# Fitting a nanobody to the phosphocarrier protein HPr

The binding site on HPr, a phosphocarrier protein from Bacillota, poses a mixed chemical problem. Arginines, a histidine and acidic residues share its surface with oily methionines and a valine. A binder has to cover the nonpolar parts while offering new partners to any polar groups it takes out of water.

The target sequence is: MITFQYTVKSHMGLHARPASDLSAMARTFSSTITVYSRQRSANVRRIVELMEINVGRNEILLFEIEGSDEQQAADELRRYCERRL

The starting nanobody is: EVQLLESGGGEVQPGGSLRLSCAASGFTFSTYYMSWYRQAPGKQREWVSVILPGGETKYAESVKGRFTISRDNAKNTLYLQMSSLRAEDTAVYYCTSDDDLTDYSVYGRVYWGQGTLVTVKP

This is the structural model for those sequences.
């Protein structure tokens, strides 16, 4: 299991485009990817769950990644966050 | 220059219906992710619905089955048909669009309208 935190820099937080991108990326890996913010969580494959966690700028996302390809998933997820979030 | 202009808000009784419109200009409307958000006084903004460039729609659980998002690409207009309105739907509703830039040298931009007020009377 791999975990990492990311502080959101995007003004809109986890809005439609990043949620769609993350969902698509998550579907290319066999690992389970869960994101937490405050008291809410989302399966990253599920765009509605991502949109509903209502994370905004300067809020912390905690990712948990578990599976056979968890290192690859974590690396790509981290790169995405640093570019778009 | 991107512009989003909401209209269609107003007062309505519980159980009533309203249709919100968002006139968009300054970008290729058909290729953008379009969303509705709302913010009630003293609350955080809340995502309501999204329509993807390919036409797929998604809804927050609180509005699923009552609200319908749609777009008319010929008119560059986003719509939100609201039915079975409840007091908790009272909020300022915002139209948003996500930038479709392929250049990742900066964060993507999200554009906001000025908002249109929906009041569901008790």
């Amino acid at each position: 299991m791999i975990t990492f935190q990311y502080t959101v820099k995007s003004h809109m937080g986890l809005h439609a485009r990043p949620a769609s991108d993350l969902s698509a990326m998550a579907r290319t890996f066999s690992s389970t990817i869960t994101v937490y913010s405050r008291q809410r969580s989302a399966n990253v494959r599920r765009i509605v769950e991502l949109m509903e966690i209502n994370v905004g700028r300067n809020e912390i996302l905690l990712f948990e990644i578990e599976g056979s390809d968890e290192q690859q998933a974590a690396d790509e997820l981290r790169r995405y966050c640093e570019r778009r979030l | 220059e991107v512009q989003l202009l909401e209209s269609g808000g107003g007062e309505v009784q519980p159980g009533g219906s309203l249709r919100l419109s968002c006139a968009a200009s300054g970008f290729t409307f058909s290729t953008y992710y379009m969303s509705w958000y709302r913010q009630a006084p003293g609350k955080q903004r809340e995502w309501v619905s999204v329509i993807l460039p390919g036409g797929e729609t998604k809804y927050a659980e609180s509005v699923k089955g009552r609200f319908t998002i749609s777009r008319d690409n010929a008119k560059n207009t986003l719509y939100l048909q609201m039915s079975s309105l409840r007091a908790e739907d009272t909020a300022v509703y915002y139209c948003t669009s996500d930038d479709d830039l392929t250049d990742y040298s900066v964060y993507g931009r999200v554009y906001w309208g000025q908002g249109t007020l929906v009041t569901v009377k008790p």

All structures and binding outcomes here are computed rather than measured, and may be mistaken. Numbering runs sequentially along each chain, without an antibody scheme, and CDR1, CDR2 and CDR3 are the nanobody's variable loops. Each round makes one or more replacements in the running best, initially the starting nanobody.

## Around the target's R17 helix

Round 1. Is the version with Y33L, D99V and V110A a better binder than the running best?

Prediction: No, it is far poorer. In the starting binder, Y33 lies against target A16, R17 and S20 and hydrogen-bonds to that serine. Binder D99 makes a backbone hydrogen bond to target R17, and binder V110 covers target M12 and H15. Smaller side chains at 33 and 110 may leave gaps, but the variant cannot be placed reliably, and no single replacement can be blamed.

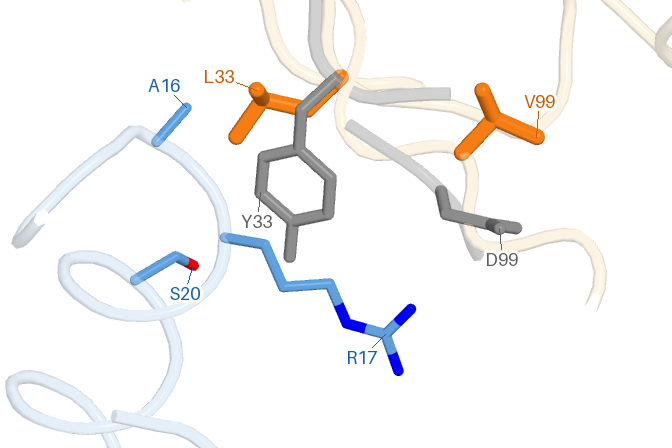
Y33L and D99V laid onto the earlier pose near target A16, R17 and S20, with old side chains gray, new ones orange and target residues blue. Only one of the repeated predictions is pictured each time, with dashes for its possible hydrogen bonds; the text counts only contacts that most of the models share.

Round 2. If we swap in G108Y, does the binder hold the target any differently?

Prediction: Yes, it holds on far better. The CDR3 glycine only grazes target R84, whereas tyrosine rests against target R17, P18 and R84 and hydrogen-bonds to D21. Its ring probably suits the proline and the arginines' carbon stems, while its hydroxyl can pair with the aspartate. G108Y is carried forward.

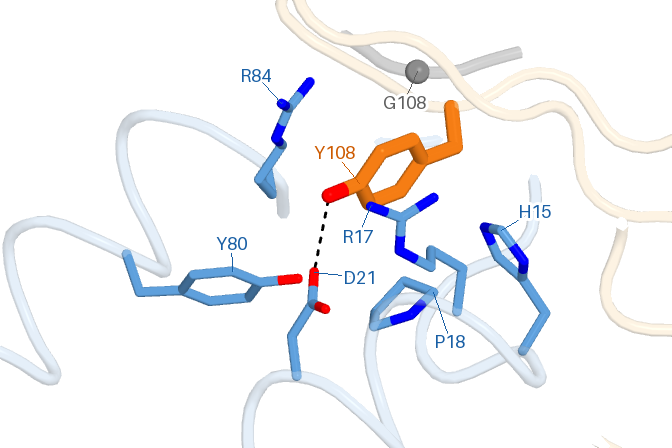
G108Y among target H15, R17, P18, D21, Y80 and R84.

Round 3. Is the combination V106E, Y107G and Y108D affinity-enhancing, affinity-reducing or neutral?

Prediction: Affinity-reducing. Binder V106 is marginal to begin with, but Y107 covers target K9, S10, R84 and L85, and neither replacement keeps a lasting contact. Binder D108 trades the tyrosine's contacts for hydrogen bonds to target S10 and H15, plus packing on H15. These apparently do not repay the loss of two rings.

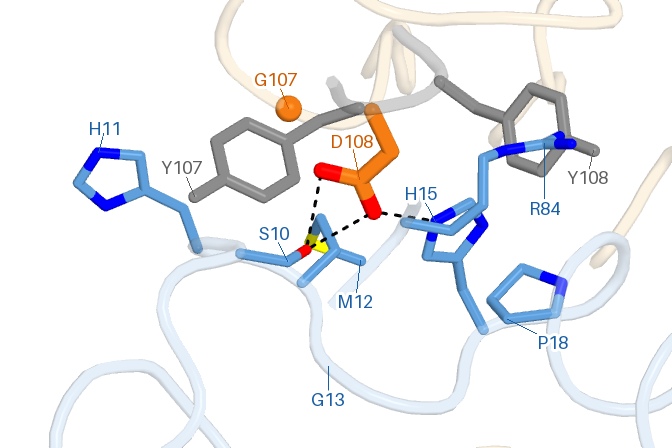
Y108D and Y107G near target S10, M12, H15, P18 and R84.

Round 4. Do D100E, V106T and Y108Q make a better binder than the running best?

Prediction: No, a much poorer one. Binder D100 and V106 only skim the target, so losing the well-seated Y108 ring is the likeliest cause. That remains an inference, since the replacements come together and yield no dependable structure of the complex.

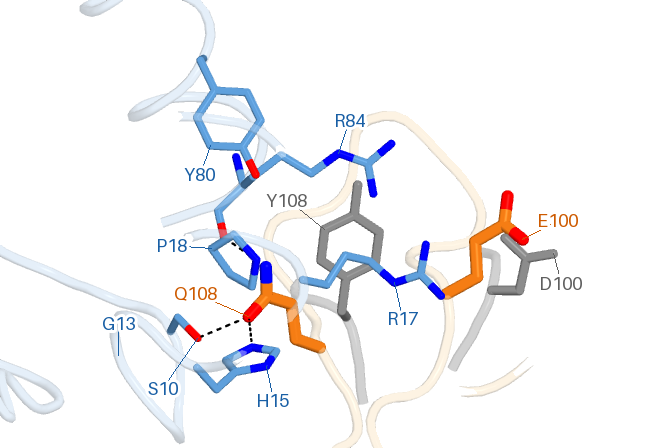
Y108Q and D100E near target H15, R17, P18, Y80 and R84.

Round 5. Does swapping in D98F change the binder's hold?

Prediction: Yes, it weakens greatly. In CDR3, D98 hydrogen-bonds to target H15 and to the backbone of A16 and R17, where a helix begins. Exposed backbone NH groups at a helix start welcome a carboxylate. Phenylalanine is bulkier and cannot make those bonds, which may be why the variant finds no settled position.

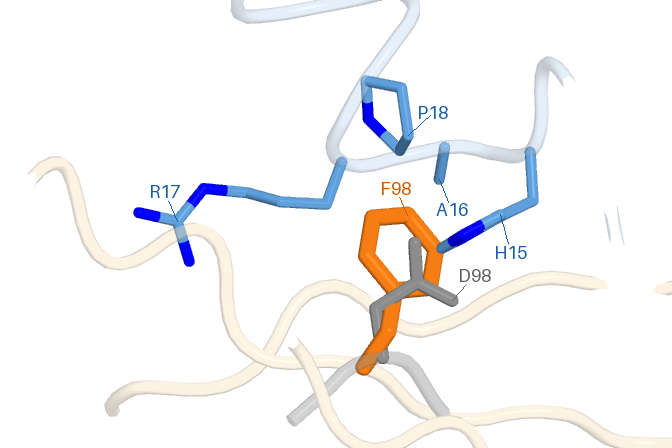
D98F laid onto the earlier pose beside target H15, A16, R17 and P18.

Round 6. How would you classify D98L, Y107H and Y108D: enhancing, reducing or neutral?

Prediction: Strongly affinity-reducing. The binder gives up its carboxylate at the target's helix start and both tyrosines beside target R84. The new contacts are uncertain, but the result plausibly reflects losing hydrogen bonds and nonpolar packing together.

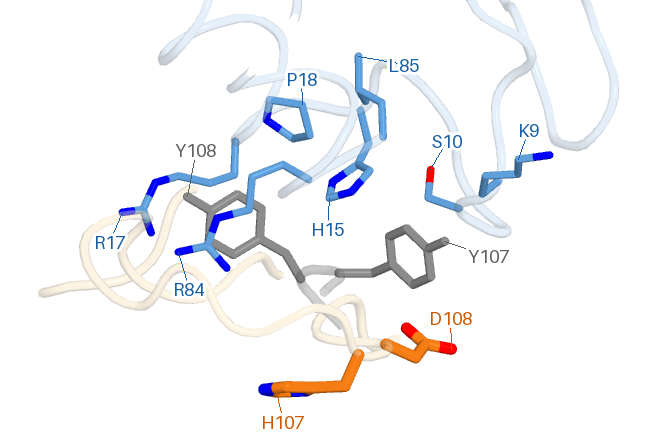
Y108D and Y107H laid onto the earlier pose near target K9, S10, R17, P18, R84 and L85.

Round 7. Is the D100A version a better binder than the running best?

Prediction: No, they are on par. Aspartate and alanine alike only brush target R17. A negative charge near an arginine looks attractive, yet this one seems to contribute little. The running best keeps D100.

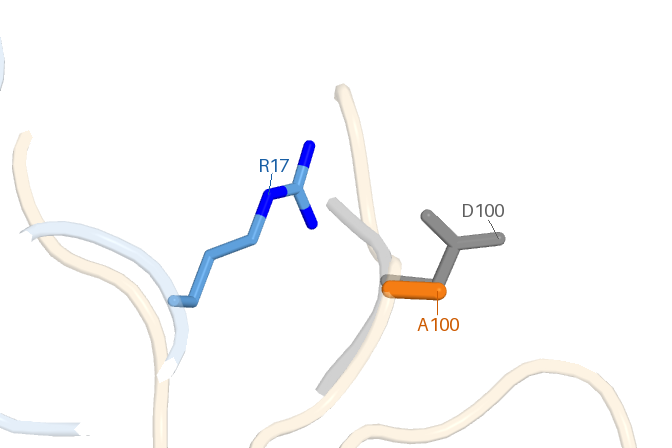
D100A beside target R17.

## The flanks of the site

Round 8. With K58D and Y107S swapped in, does the binder hold on any differently?

Prediction: Yes, it loses much of its hold. K58 in CDR2 leans on target V48, and Y107 in CDR3 spans target K9, S10, R84 and L85. Both replacements are short and polar, so they may strip packing from two separate places, though the variant's placement is too uncertain to confirm it.

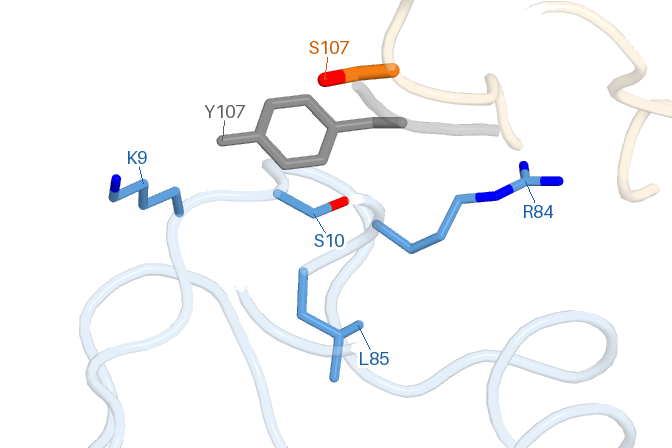
Y107S near target K9, S10, R84 and L85.

Round 9. Is the pair Y33F and Y107L enhancing, reducing or neutral?

Prediction: Affinity-enhancing. F33 in CDR1 stays against target A16, R17 and S20 but drops the hydrogen bond to S20. Binder L107 meets the same residues as the tyrosine did, perhaps fitting more snugly. Elsewhere, binder Y37 now reaches target M12, and binder V50 reaches target M51. Both replacements are carried forward.

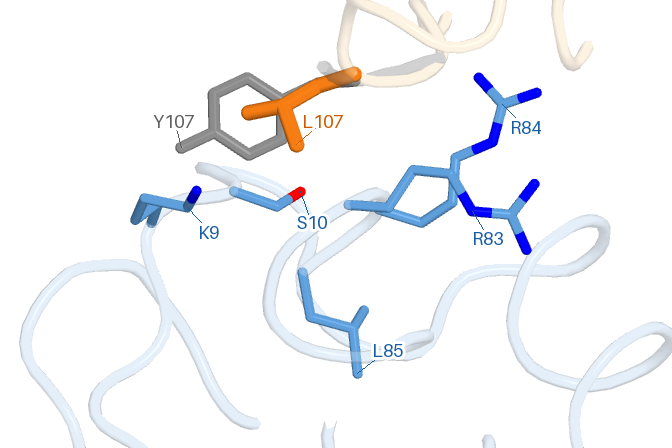
Y107L near target K9, S10, R83, R84 and L85.

Round 10. Does T102D give a better binder than the running best?

Prediction: No, the two are about level. The CDR3 threonine has no persistent partner on the target, while aspartate forms a salt bridge with target R84. The attraction may only just repay the cost of pulling both charges from water. T102 stays.

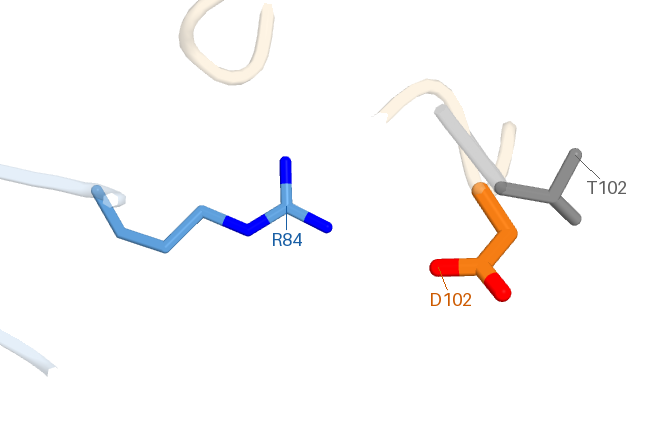
T102D beside target R84.

Round 11. If F33Y restores the tyrosine, does the hold change?

Prediction: Not really. The ring still covers target A16, R17 and S20, and the hydrogen bond to S20 returns. The hydroxyl therefore seems optional, which points to Y107L as the likelier source of the gain in round 9. The running best keeps F33.

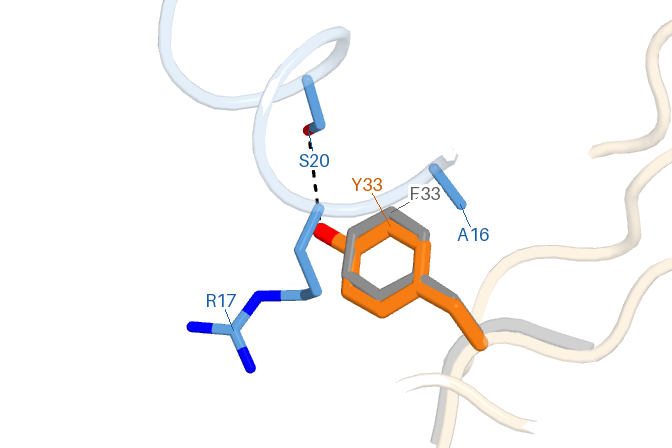
F33Y beside target A16, R17 and S20.

## CDR3 and its neighbors, from target H15 to R84

Round 12. Where do D100Y, D103K and Y108Q fall together: enhancing, reducing or neutral?

Prediction: Strongly affinity-reducing. In the running best, D100 now forms a salt bridge with target R17, and binder D103 makes a backbone hydrogen bond to target R84. The variant has no trustworthy bound arrangement. Added positive charge near the arginines may hurt, as may losing the Y108 ring that lies against both.

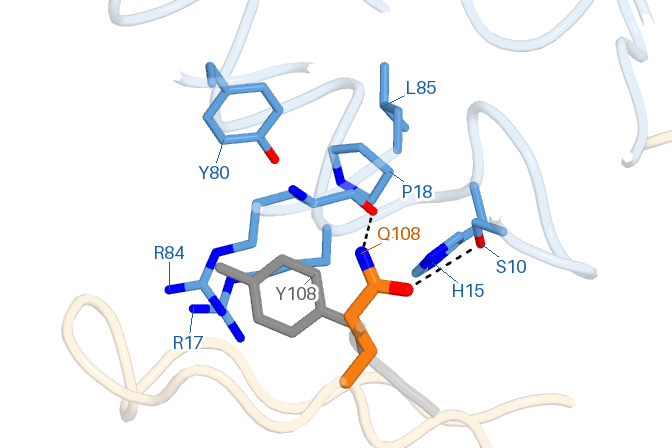
Y108Q near target H15, R17, P18, Y80 and R84.

Round 13. Is the D100E version the better binder?

Prediction: No, it is on par with the running best. The longer glutamate keeps the charge but loses the salt bridge, making only glancing contact with target R17. That bridge appears dispensable, and the replacement is not kept.

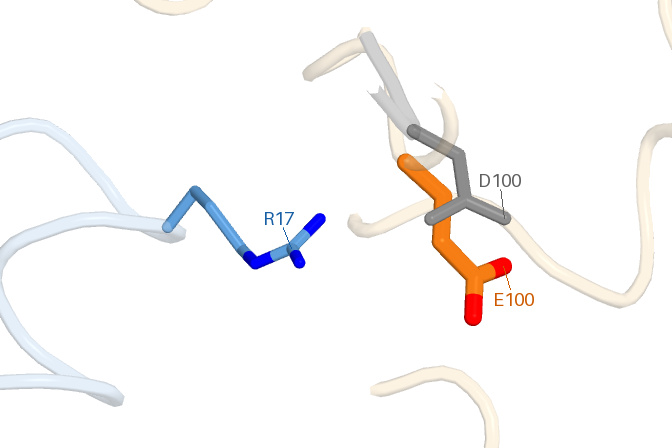
D100E beside target R17.

Round 14. If we swap in D98A, L107Y and Y108M, does the binder grip differently?

Prediction: Yes, far more weakly. Alanine cannot accept the hydrogen bonds at the target's helix start, and methionine has neither a flat ring for target P18 nor a hydroxyl for D21. L107Y also undoes part of round 9. Each could contribute, and the modelled complex is too uncertain to show new contacts.

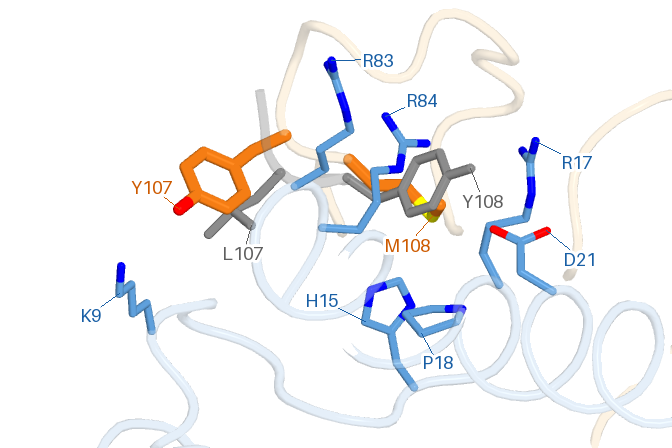
Y108M and L107Y near target K9, R17, P18, D21 and R84.

Round 15. Would you call Y104S enhancing, reducing or neutral?

Prediction: Neutral. Binder Y104 sits at the fringe of target R83 and R84, and serine makes a backbone hydrogen bond to R83. A ring with so little contact is probably cheap to remove. The running best is unchanged.

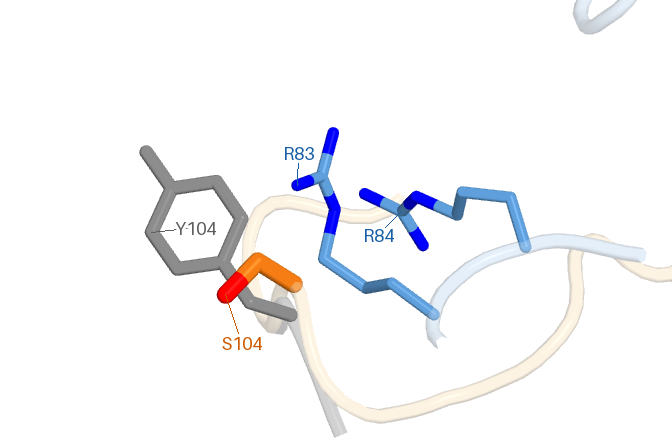
Y104S near target R83 and R84.

Round 16. Do S35W and Y104Q improve on the running best?

Prediction: No, they make a far poorer binder. S35 in CDR1 is a small residue just within reach of target A16 and M51. Since position 104 tolerates losing its ring, crowding by tryptophan is the more plausible cause, although no reliable model of this complex shows it.

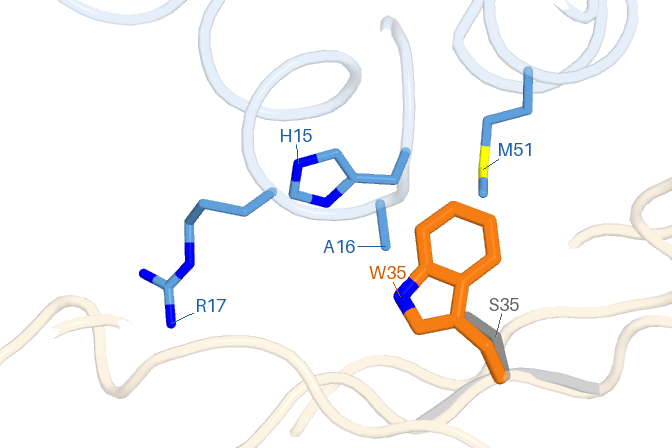
S35W laid onto the earlier pose near target H15, A16, R17 and M51.

Round 17. With D98E, D100A and T102D swapped in, is the hold any different?

Prediction: Yes, it holds on better. Binder E98 keeps the hydrogen bonds to target H15 and the backbone of A16 and R17. The salt bridge from position 100 goes, but binder D99, A100 and D102 each make a backbone hydrogen bond to target R17, and binder Y108 hydrogen-bonds to it too. Binder L107 loses touch with target K9.

The loop may be settling more closely around the arginine. D100A and T102D each appear neutral alone in earlier rounds, but D98E is never tried alone, so the credit belongs to the combination. All three are carried forward.

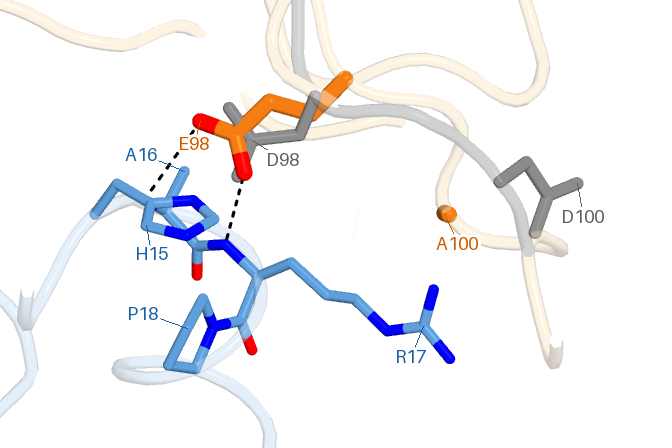
D98E and D100A beside target H15, A16, R17 and P18.

Round 18. Is S105Y affinity-enhancing, affinity-reducing or neutral?

Prediction: Neutral. Binder S105 scarcely meets target R84, and tyrosine makes a backbone hydrogen bond to it. The ring itself gains no packing on the target, which may explain the unchanged result. S105 stays.

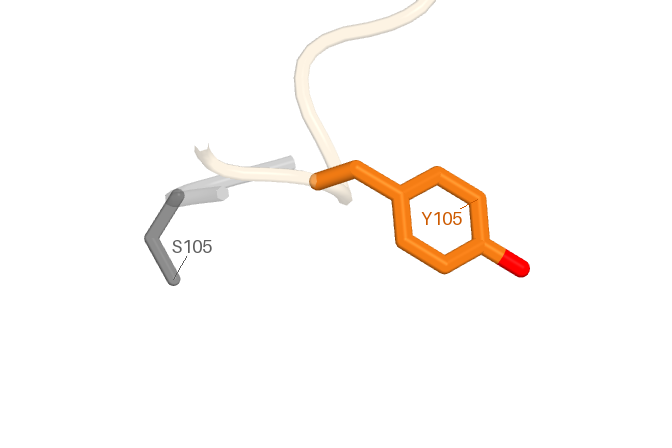
S105Y, with the old binder laid onto the new pose.

## The whole interface

The overall best is the round 17 design, which carries Y33F, D98E, D100A, T102D, Y107L and G108Y and is predicted to bind far better than the start.

Its sequence is: EVQLLESGGGEVQPGGSLRLSCAASGFTFSTYFMSWYRQAPGKQREWVSVILPGGETKYAESVKGRFTISRDNAKNTLYLQMSSLRAEDTAVYYCTSEDALDDYSVLYRVYWGQGTLVTVKP

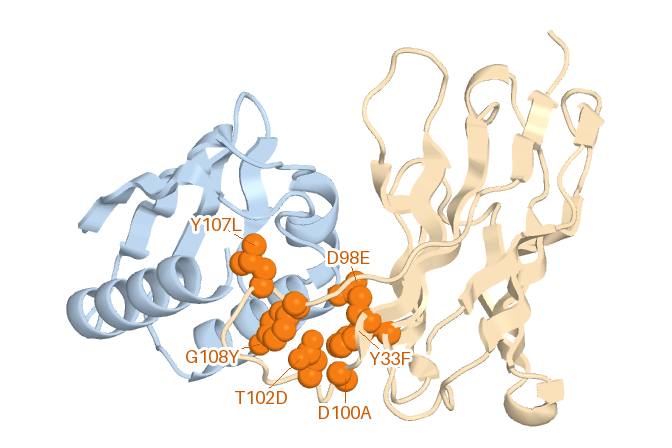
The final complex, with the target pale blue, the binder pale orange and side chains that differ from the start shown as orange spheres.

The predictions favor a binder built around the start of the target's R17 helix. Binder position 98 calls for a carboxylate, aspartate or glutamate, to meet target H15 and the exposed backbone. Position 108 favors tyrosine, which lies against target R17, P18 and R84 and hydrogen-bonds to D21. Leucine suits position 107 beside target L85, and either phenylalanine or tyrosine serves at 33.

The confidently modelled final interface also covers the target's oily patches. Binder Y37, V110 and W112 meet target M12, and binder W47 meets target V48, M51 and E52, though none of these binder positions is tested alone. Positions 100, 102, 104 and 105 tolerate the single replacements tried, and one extra salt bridge or backbone hydrogen bond in that stretch brings no predicted gain.

The predictions argue against a nonpolar residue at 98 and against giving up the tyrosine at 108. More tentatively, because the evidence comes from combined replacements, they also disfavor a very small side chain at 107 and a bulky one at 35.